Antibody recognition of a Fis family transcriptional regulator

A tryptophan on a β-strand marks this site on a Fis family transcriptional regulator from Gammaproteobacteria. Both chains of the starting antibody Fv touch it, and the neighboring helices offer a mixture of aliphatic and charged side chains. Every structure and binding outcome here is a computed prediction, and none has been measured.

Target sequence: MKKSDKKIEKTLREALTAVCDEALGTIKGFVWLTHLVNFDVFPQSLKIVCVFETDDEQKQALDAQQDVFLYDHIQAKLSAVNIKIKNIRSHVFFDSEETCQRLHGGKWEERFKRLSTLH

Starting Fv: VH: EVQLVQSGAEVKKPGESLKISCKGSGYTFTTQVRGWVRQMPGEGLEWLGIIITSSGKAKYSPSFQGQVTISVDKSINTAYLHWSSLKASDTAMYFCARINLYVSFGDDDGFYFDPWGQGTLVTVSS VL: EIQMTQSPSTLSASVGDRVTITCRASQSNDIFLAWYQQKPGKAPKLLIYKVSKRQSGVPSRFSASGSGTEFTLTISGLQPDDFATYYCQQRKIRRPAFGQGTKVEIK

Numbering is sequential along each chain. Antibody residues are marked HC (heavy chain) or LC (light chain), and unmarked residues belong to the target. Each candidate is made from, and compared with, the best design so far, called the template.

For the candidate carrying HC p.Ile52Val, HC p.Lys57Val and LC p.Ile93Phe, predicted association is on par with the template, which stays. In CDR-H2, HC Val52 keeps Leu24 and adds Asp21, while HC Val57 trades a hydrogen bond to the Gly25 backbone for packing. In CDR-L3, LC Phe93 retains Leu24 but gives up Val31 and Trp32. The changes may offset one another.

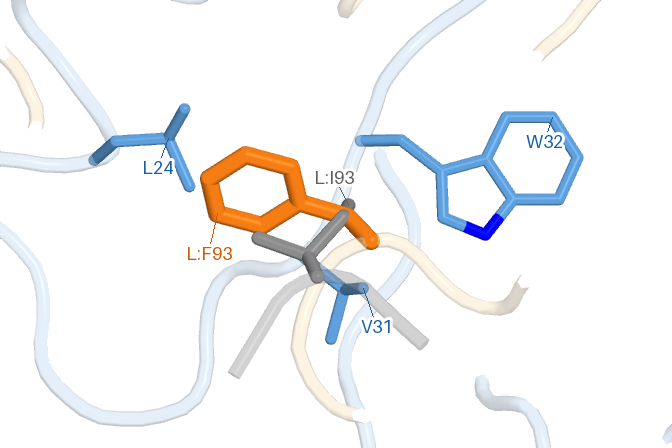
LC p.Ile93Phe beside Leu24, Val31 and Trp32, with the old side chain gray, the new one orange and target residues blue. Each close-up shows one of several predicted models, with close polar atoms joined by dashes; the description keeps to bonds found in a majority of the models.

With HC p.Ser55Ala, the binding prediction is essentially unchanged and the template stands. The CDR-H2 serine only grazes Gly25, whereas alanine rests against it, but HC Lys57 loses its hydrogen bond there. The serine hydroxyl appears dispensable.

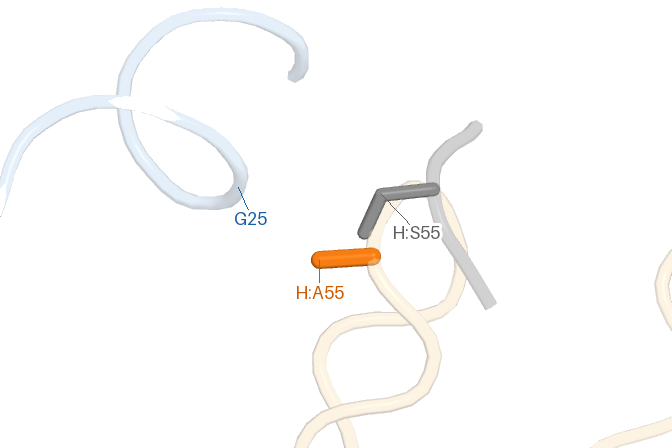
HC p.Ser55Ala beside Gly25.

HC p.Leu101Phe with HC p.Phe105Leu is predicted to be favorable, and this candidate becomes the template. Both CDR-H3 side chains touch less than before: HC Phe101 keeps Leu24 but leaves Cys20, and HC Leu105 keeps Phe112 but leaves Thr34 and Glu109. HC Tyr102 loses some contact with His35, while HC Val103 gains a backbone hydrogen bond with Leu33. The pair may seat the loop better along the strand, though neither edit can be credited alone.

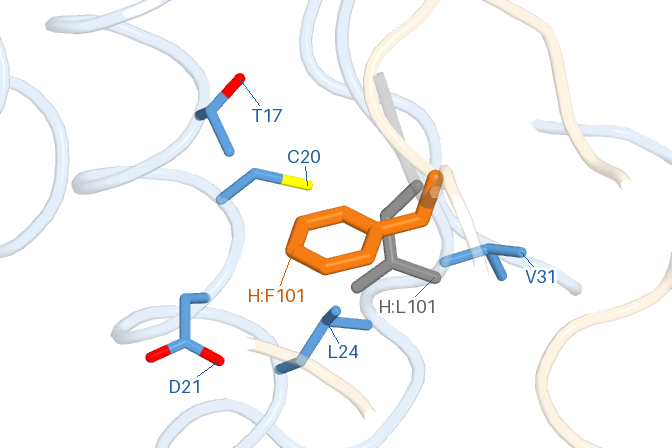
HC p.Leu101Phe with Thr17, Cys20, Asp21, Leu24 and Val31.

For HC p.Gly106Tyr, modelled association is strongly favored, and the edit is carried forward. Glycine makes no lasting contact from this CDR-H3 position. Tyrosine lies against Glu9, His35, Leu36, Val37 and Phe39 and hydrogen-bonds to the Val37 backbone, so it plausibly fills an unused patch with both ring and polar tip. Elsewhere, HC Asn100 bonds to Thr17, HC Tyr102 regains His35 packing and HC Asp108 forms a salt bridge with Arg13.

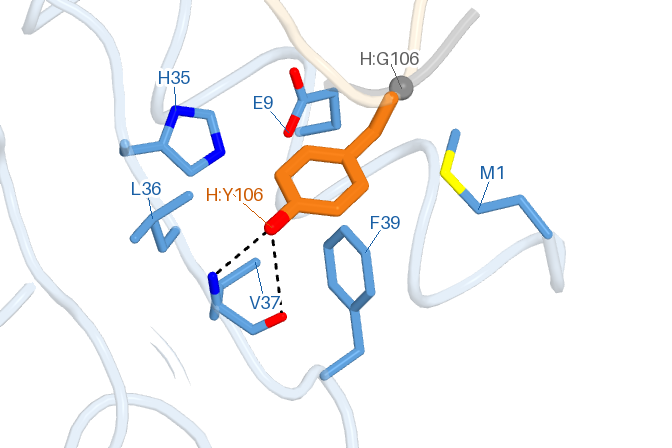
HC p.Gly106Tyr with Glu9, His35, Leu36, Val37 and Phe39.

With LC p.Phe32Leu, predicted binding weakens sharply, and the template is kept. The CDR-L1 phenylalanine meets both Trp32 and Trp108, while leucine holds no steady contact. The HC Asn100 bond to Thr17 also disappears. A broad aromatic face probably reaches these indoles where a smaller aliphatic group cannot.

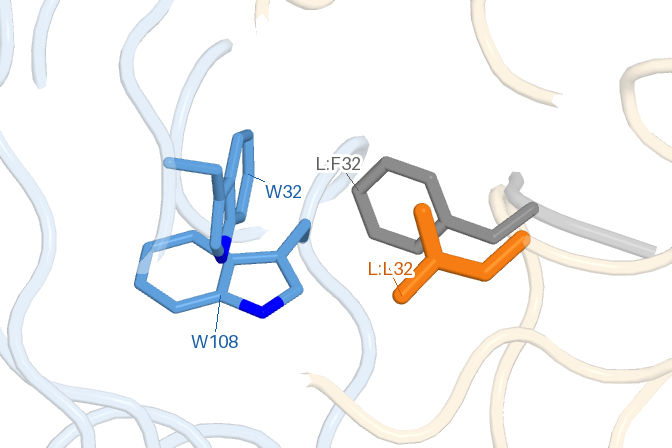
LC p.Phe32Leu beside Trp32 and Trp108.

HC p.Thr31Asn with LC p.Ile31Leu is computed to be highly unfavorable, and both are dropped. In CDR-H1, asparagine only brushes the helix, much as threonine does. In CDR-L1, leucine keeps Trp108 and Glu109 but loses Phe112. The CDR-H3 bonds to Thr17 and Arg13 vanish, and HC Asp107 approaches the like-charged Glu9. Either edit could be responsible.

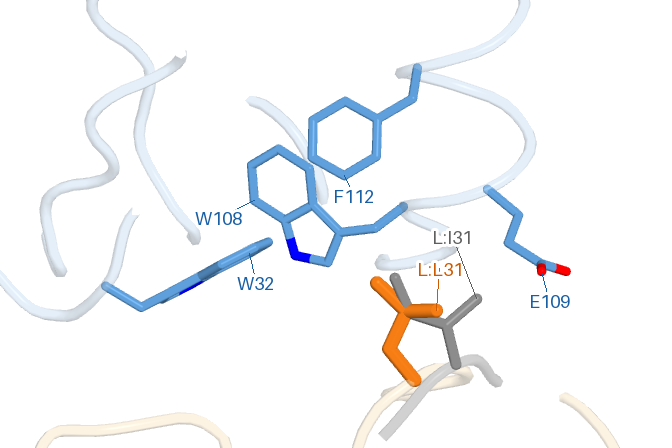
LC p.Ile31Leu with Trp32, Trp108, Glu109 and Phe112.

For HC p.Thr31Asn with HC p.Gln32Tyr, predicted association is disfavored, leaving the template in place. These CDR-H1 residues previously skim the helix, but now HC Asn31 packs against Ala18 and HC Tyr32 against Thr17. The new contacts may not repay the loss of the Arg13 salt bridge and the approach of HC Asp107 to Glu9.

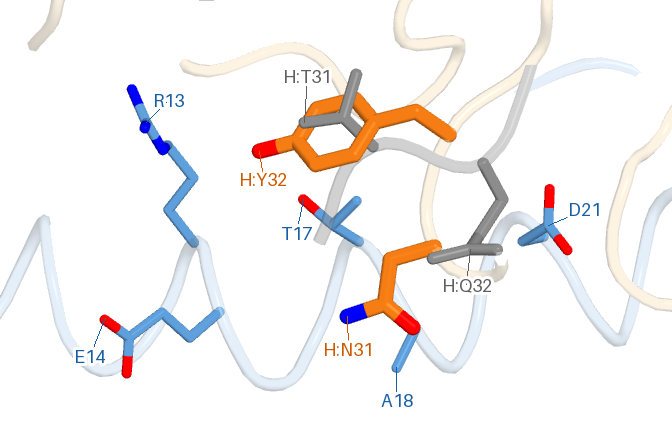
HC p.Thr31Asn and HC p.Gln32Tyr near Thr17, Ala18 and Asp21, with the old binder laid onto the new pose.

With HC p.Gln32Tyr, HC p.Ile52Val and HC p.Thr53Pro, the binding prediction weakens and the template stays. HC Tyr32 again meets Thr17, HC Val52 preserves the isoleucine's contacts with Asp21 and Leu24, and HC Pro53 just reaches Asp21. LC Ser28 leaves Gly106. Proline might constrain CDR-H2, but the contacts offer no clear explanation.

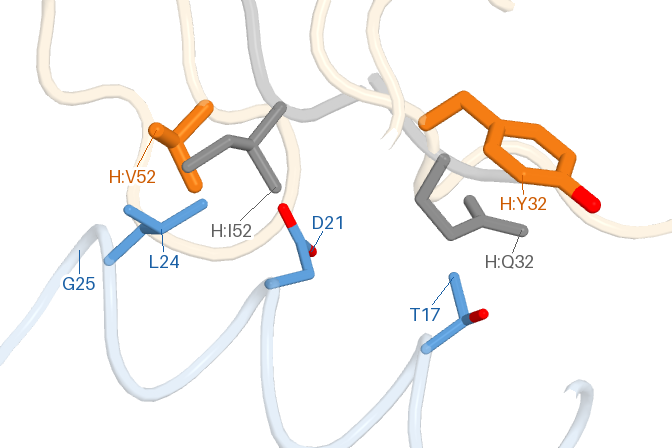
HC p.Ile52Val and HC p.Gln32Tyr with Thr17, Asp21, Leu24 and Gly25.

HC p.Ile52Phe is predicted to be very unfavorable and is discarded. The ring touches Asp21 and Leu24 just as isoleucine does, yet HC Lys59 loses its bond to the Leu24 backbone, HC Asn100 releases Thr17 and HC Tyr102 leaves Cys20. The extra bulk probably shifts the heavy chain against this helix.

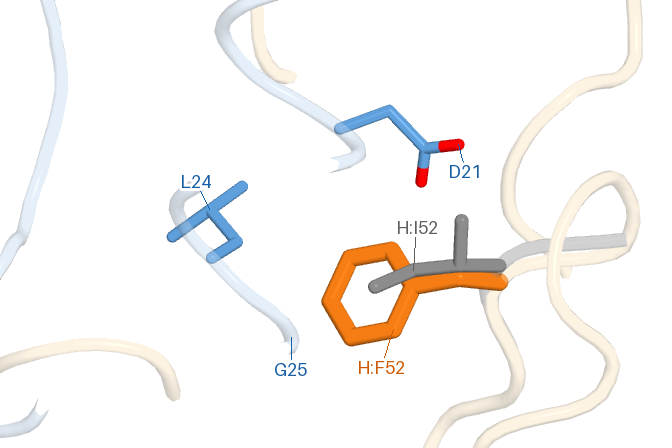
HC p.Ile52Phe beside Asp21, Leu24 and Gly25.

For HC p.Phe111Trp, modelled association is strongly disfavored, and the template is retained. The CDR-H3 phenylalanine packs against Trp32, whereas the larger indole hardly reaches it. Although HC Phe101 gains a backbone bond with Leu33, the bonds to Thr17 and Arg13 are lost, suggesting that the loop rearranges to accommodate the ring.

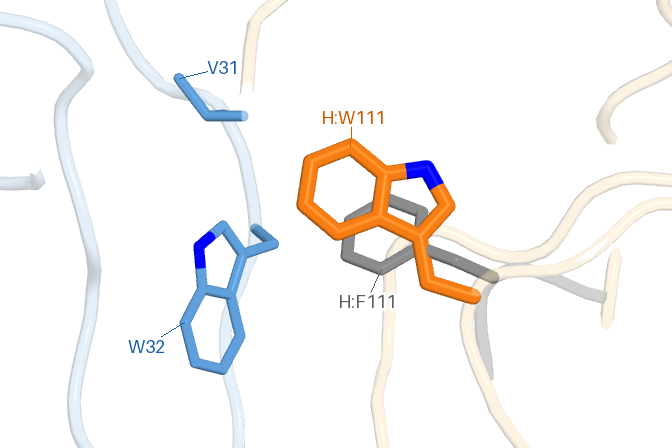
HC p.Phe111Trp beside Val31 and Trp32.

With HC p.Asn100Ser, HC p.Tyr106Phe and LC p.Arg91Leu, predicted binding falls steeply, and none is kept. The shorter HC Ser100 misses the hydrogen bond to Thr17. HC Phe106 retains most of the ring contacts but loses Leu36 and the Val37 hydrogen bond. In CDR-L3, LC Leu91 gives up both Trp32 packing and a salt bridge with Glu97. Each edit removes a polar interaction, so their shares cannot be separated.

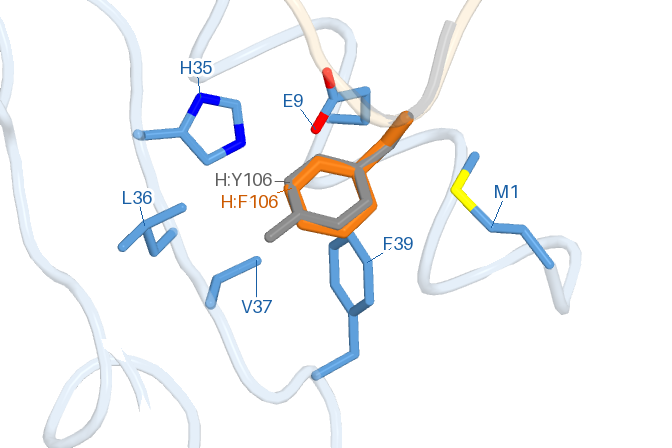
HC p.Tyr106Phe with Glu9, His35, Leu36, Val37 and Phe39.

HC p.Leu105Ile is computed to be unfavorable, so leucine remains. Both isomers touch Phe112, but with isoleucine HC Tyr102 loses its His35 packing and HC Asp108 its Arg13 salt bridge. Branching next to the backbone may bend CDR-H3 into a less suitable shape.

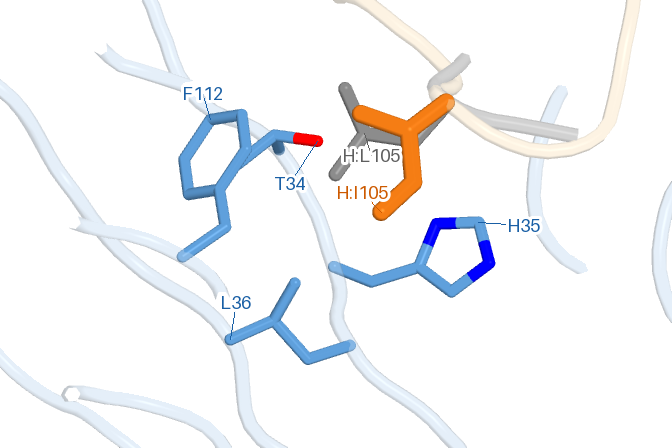
HC p.Leu105Ile with Thr34, His35, Leu36 and Phe112.

For HC p.Gln32Tyr, LC p.Lys92His and LC p.Ile93Asp, predicted association is favored, and all three enter the template. HC Tyr32 settles on Thr17, HC Ser54 gains hydrogen bonds to Asp21, and HC Phe101 bonds to the Leu33 backbone. LC His92, like the lysine, has no steady contact. LC Asp93 replaces packing on Glu53 with a like-charge approach, and LC Arg94 loses its salt bridge there. The heavy-chain gains may outweigh these costs, but HC Tyr32 also occurs in two disfavored candidates and cannot take the credit alone.

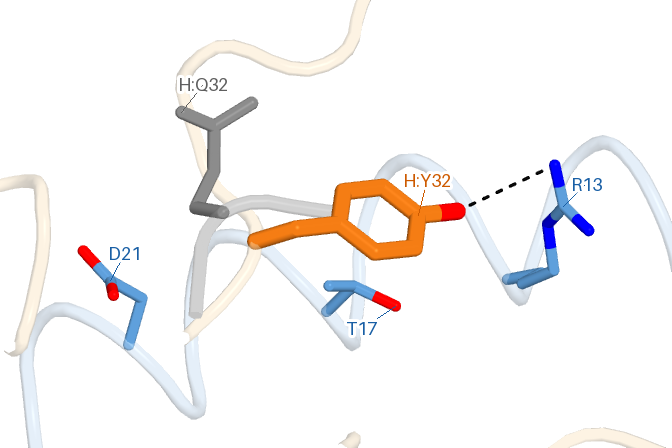
HC p.Gln32Tyr with Arg13, Thr17 and Asp21.

With HC p.Val33Phe, HC p.Val103Ala and HC p.Tyr106Trp, the binding prediction is far weaker, and the template stands. In the template, HC Val33 of CDR-H1 skims Asp21 and Leu24, HC Val103 lies along Trp32 to Thr34, and HC Tyr106 covers the Val37 patch. The candidate cannot be placed reliably on the target, so its contacts and the cause remain uncertain.

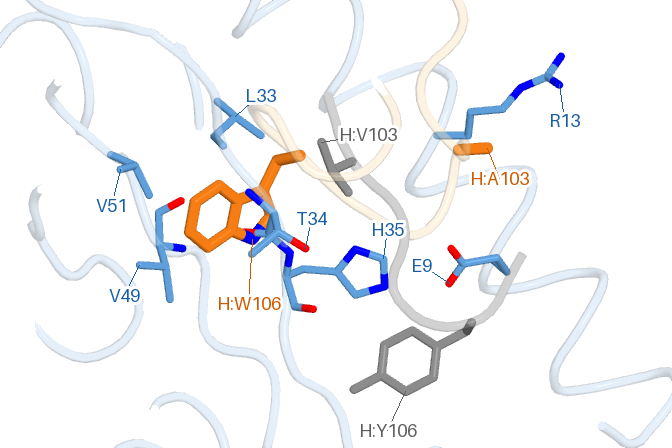
HC p.Tyr106Trp and HC p.Val103Ala near Glu9, Leu33, Thr34 and His35, with the variant laid onto the earlier design's pose.

HC p.Val103Gln with LC p.Phe32Ala and LC p.Asp93Tyr is predicted to be highly unfavorable and is set aside. HC Gln103 preserves the valine's Trp32 packing and backbone bonds, and LC Tyr93 replaces a like-charge approach with packing on Glu53 and Glu97. LC Ala32, however, loses Trp32. Given the earlier leucine result, removing that ring is the likeliest cause.

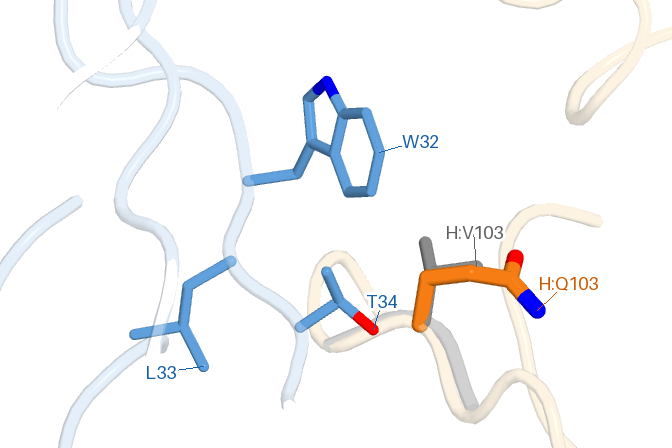
HC p.Val103Gln with Trp32, Leu33 and Thr34.

For HC p.Tyr106Glu, LC p.Asn29Met and LC p.Asp30Gly, modelled association is strongly disfavored, and the template is unchanged. HC Glu106 abandons the tyrosine's patch and touches only Glu9, another acid. In CDR-L1, LC Met29 grazes Gly106 as asparagine does, while LC Gly30 forfeits Lys107 packing and hydrogen bonds to the Trp108 and Glu109 backbones. Both losses plausibly contribute.

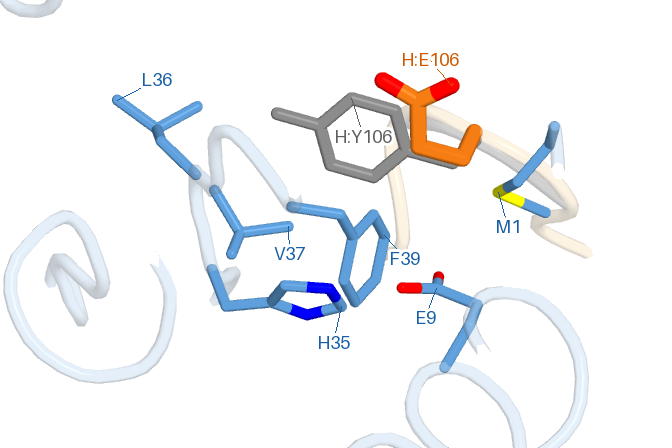
HC p.Tyr106Glu with Glu9, His35, Leu36, Val37 and Phe39.

The best design overall combines HC p.Gln32Tyr, HC p.Leu101Phe, HC p.Phe105Leu, HC p.Gly106Tyr, LC p.Lys92His and LC p.Ile93Asp. Its interface is modelled with confidence, and its predicted binding is far better than that of the starting Fv.

Final Fv: VH: EVQLVQSGAEVKKPGESLKISCKGSGYTFTTYVRGWVRQMPGEGLEWLGIIITSSGKAKYSPSFQGQVTISVDKSINTAYLHWSSLKASDTAMYFCARINFYVSLYDDDGFYFDPWGQGTLVTVSS VL: EIQMTQSPSTLSASVGDRVTITCRASQSNDIFLAWYQQKPGKAPKLLIYKVSKRQSGVPSRFSASGSGTEFTLTISGLQPDDFATYYCQQRHDRRPAFGQGTKVEIK

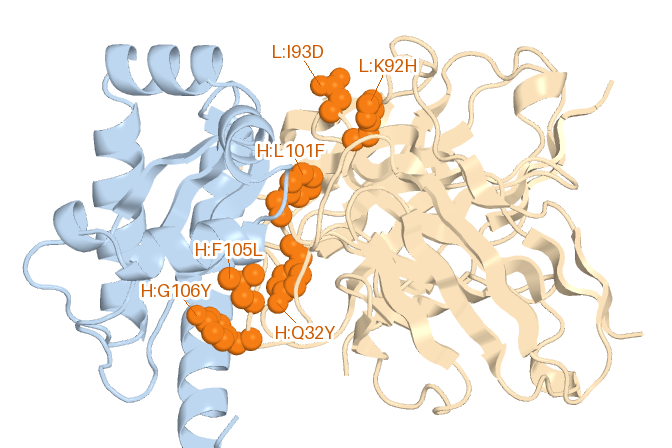
The whole final complex, with the target pale blue, the binder pale orange and side chains that differ from the start as orange spheres.

The predictions favor a CDR-H3 that pairs with the target strand at Leu33 and Thr34 through HC Phe101 and HC Val103, with HC Tyr102 reaching between helix and strand. The clearest preferences are tyrosine at HC 106, for packing and a backbone bond at Val37, and phenylalanine at LC 32 and HC 111, for Trp32. Isoleucine suits HC 52 beside Leu24, and leucine suits HC 105 against Phe112. Polar partners complete the favored interface: HC Asn100 for Thr17, HC Ser54 for Asp21, an acidic CDR-H3 residue for Arg13, LC Asp30 for the Trp108 and Glu109 backbones, and LC Arg91 and LC Arg94 for Glu53, Glu57 and Glu97. The predictions argue against shrinking LC 32, enlarging the side chains at HC 52 or HC 111, and β-branching at HC 105. Less certainly, they also disfavor edits that bring acidic side chains closer to Glu9.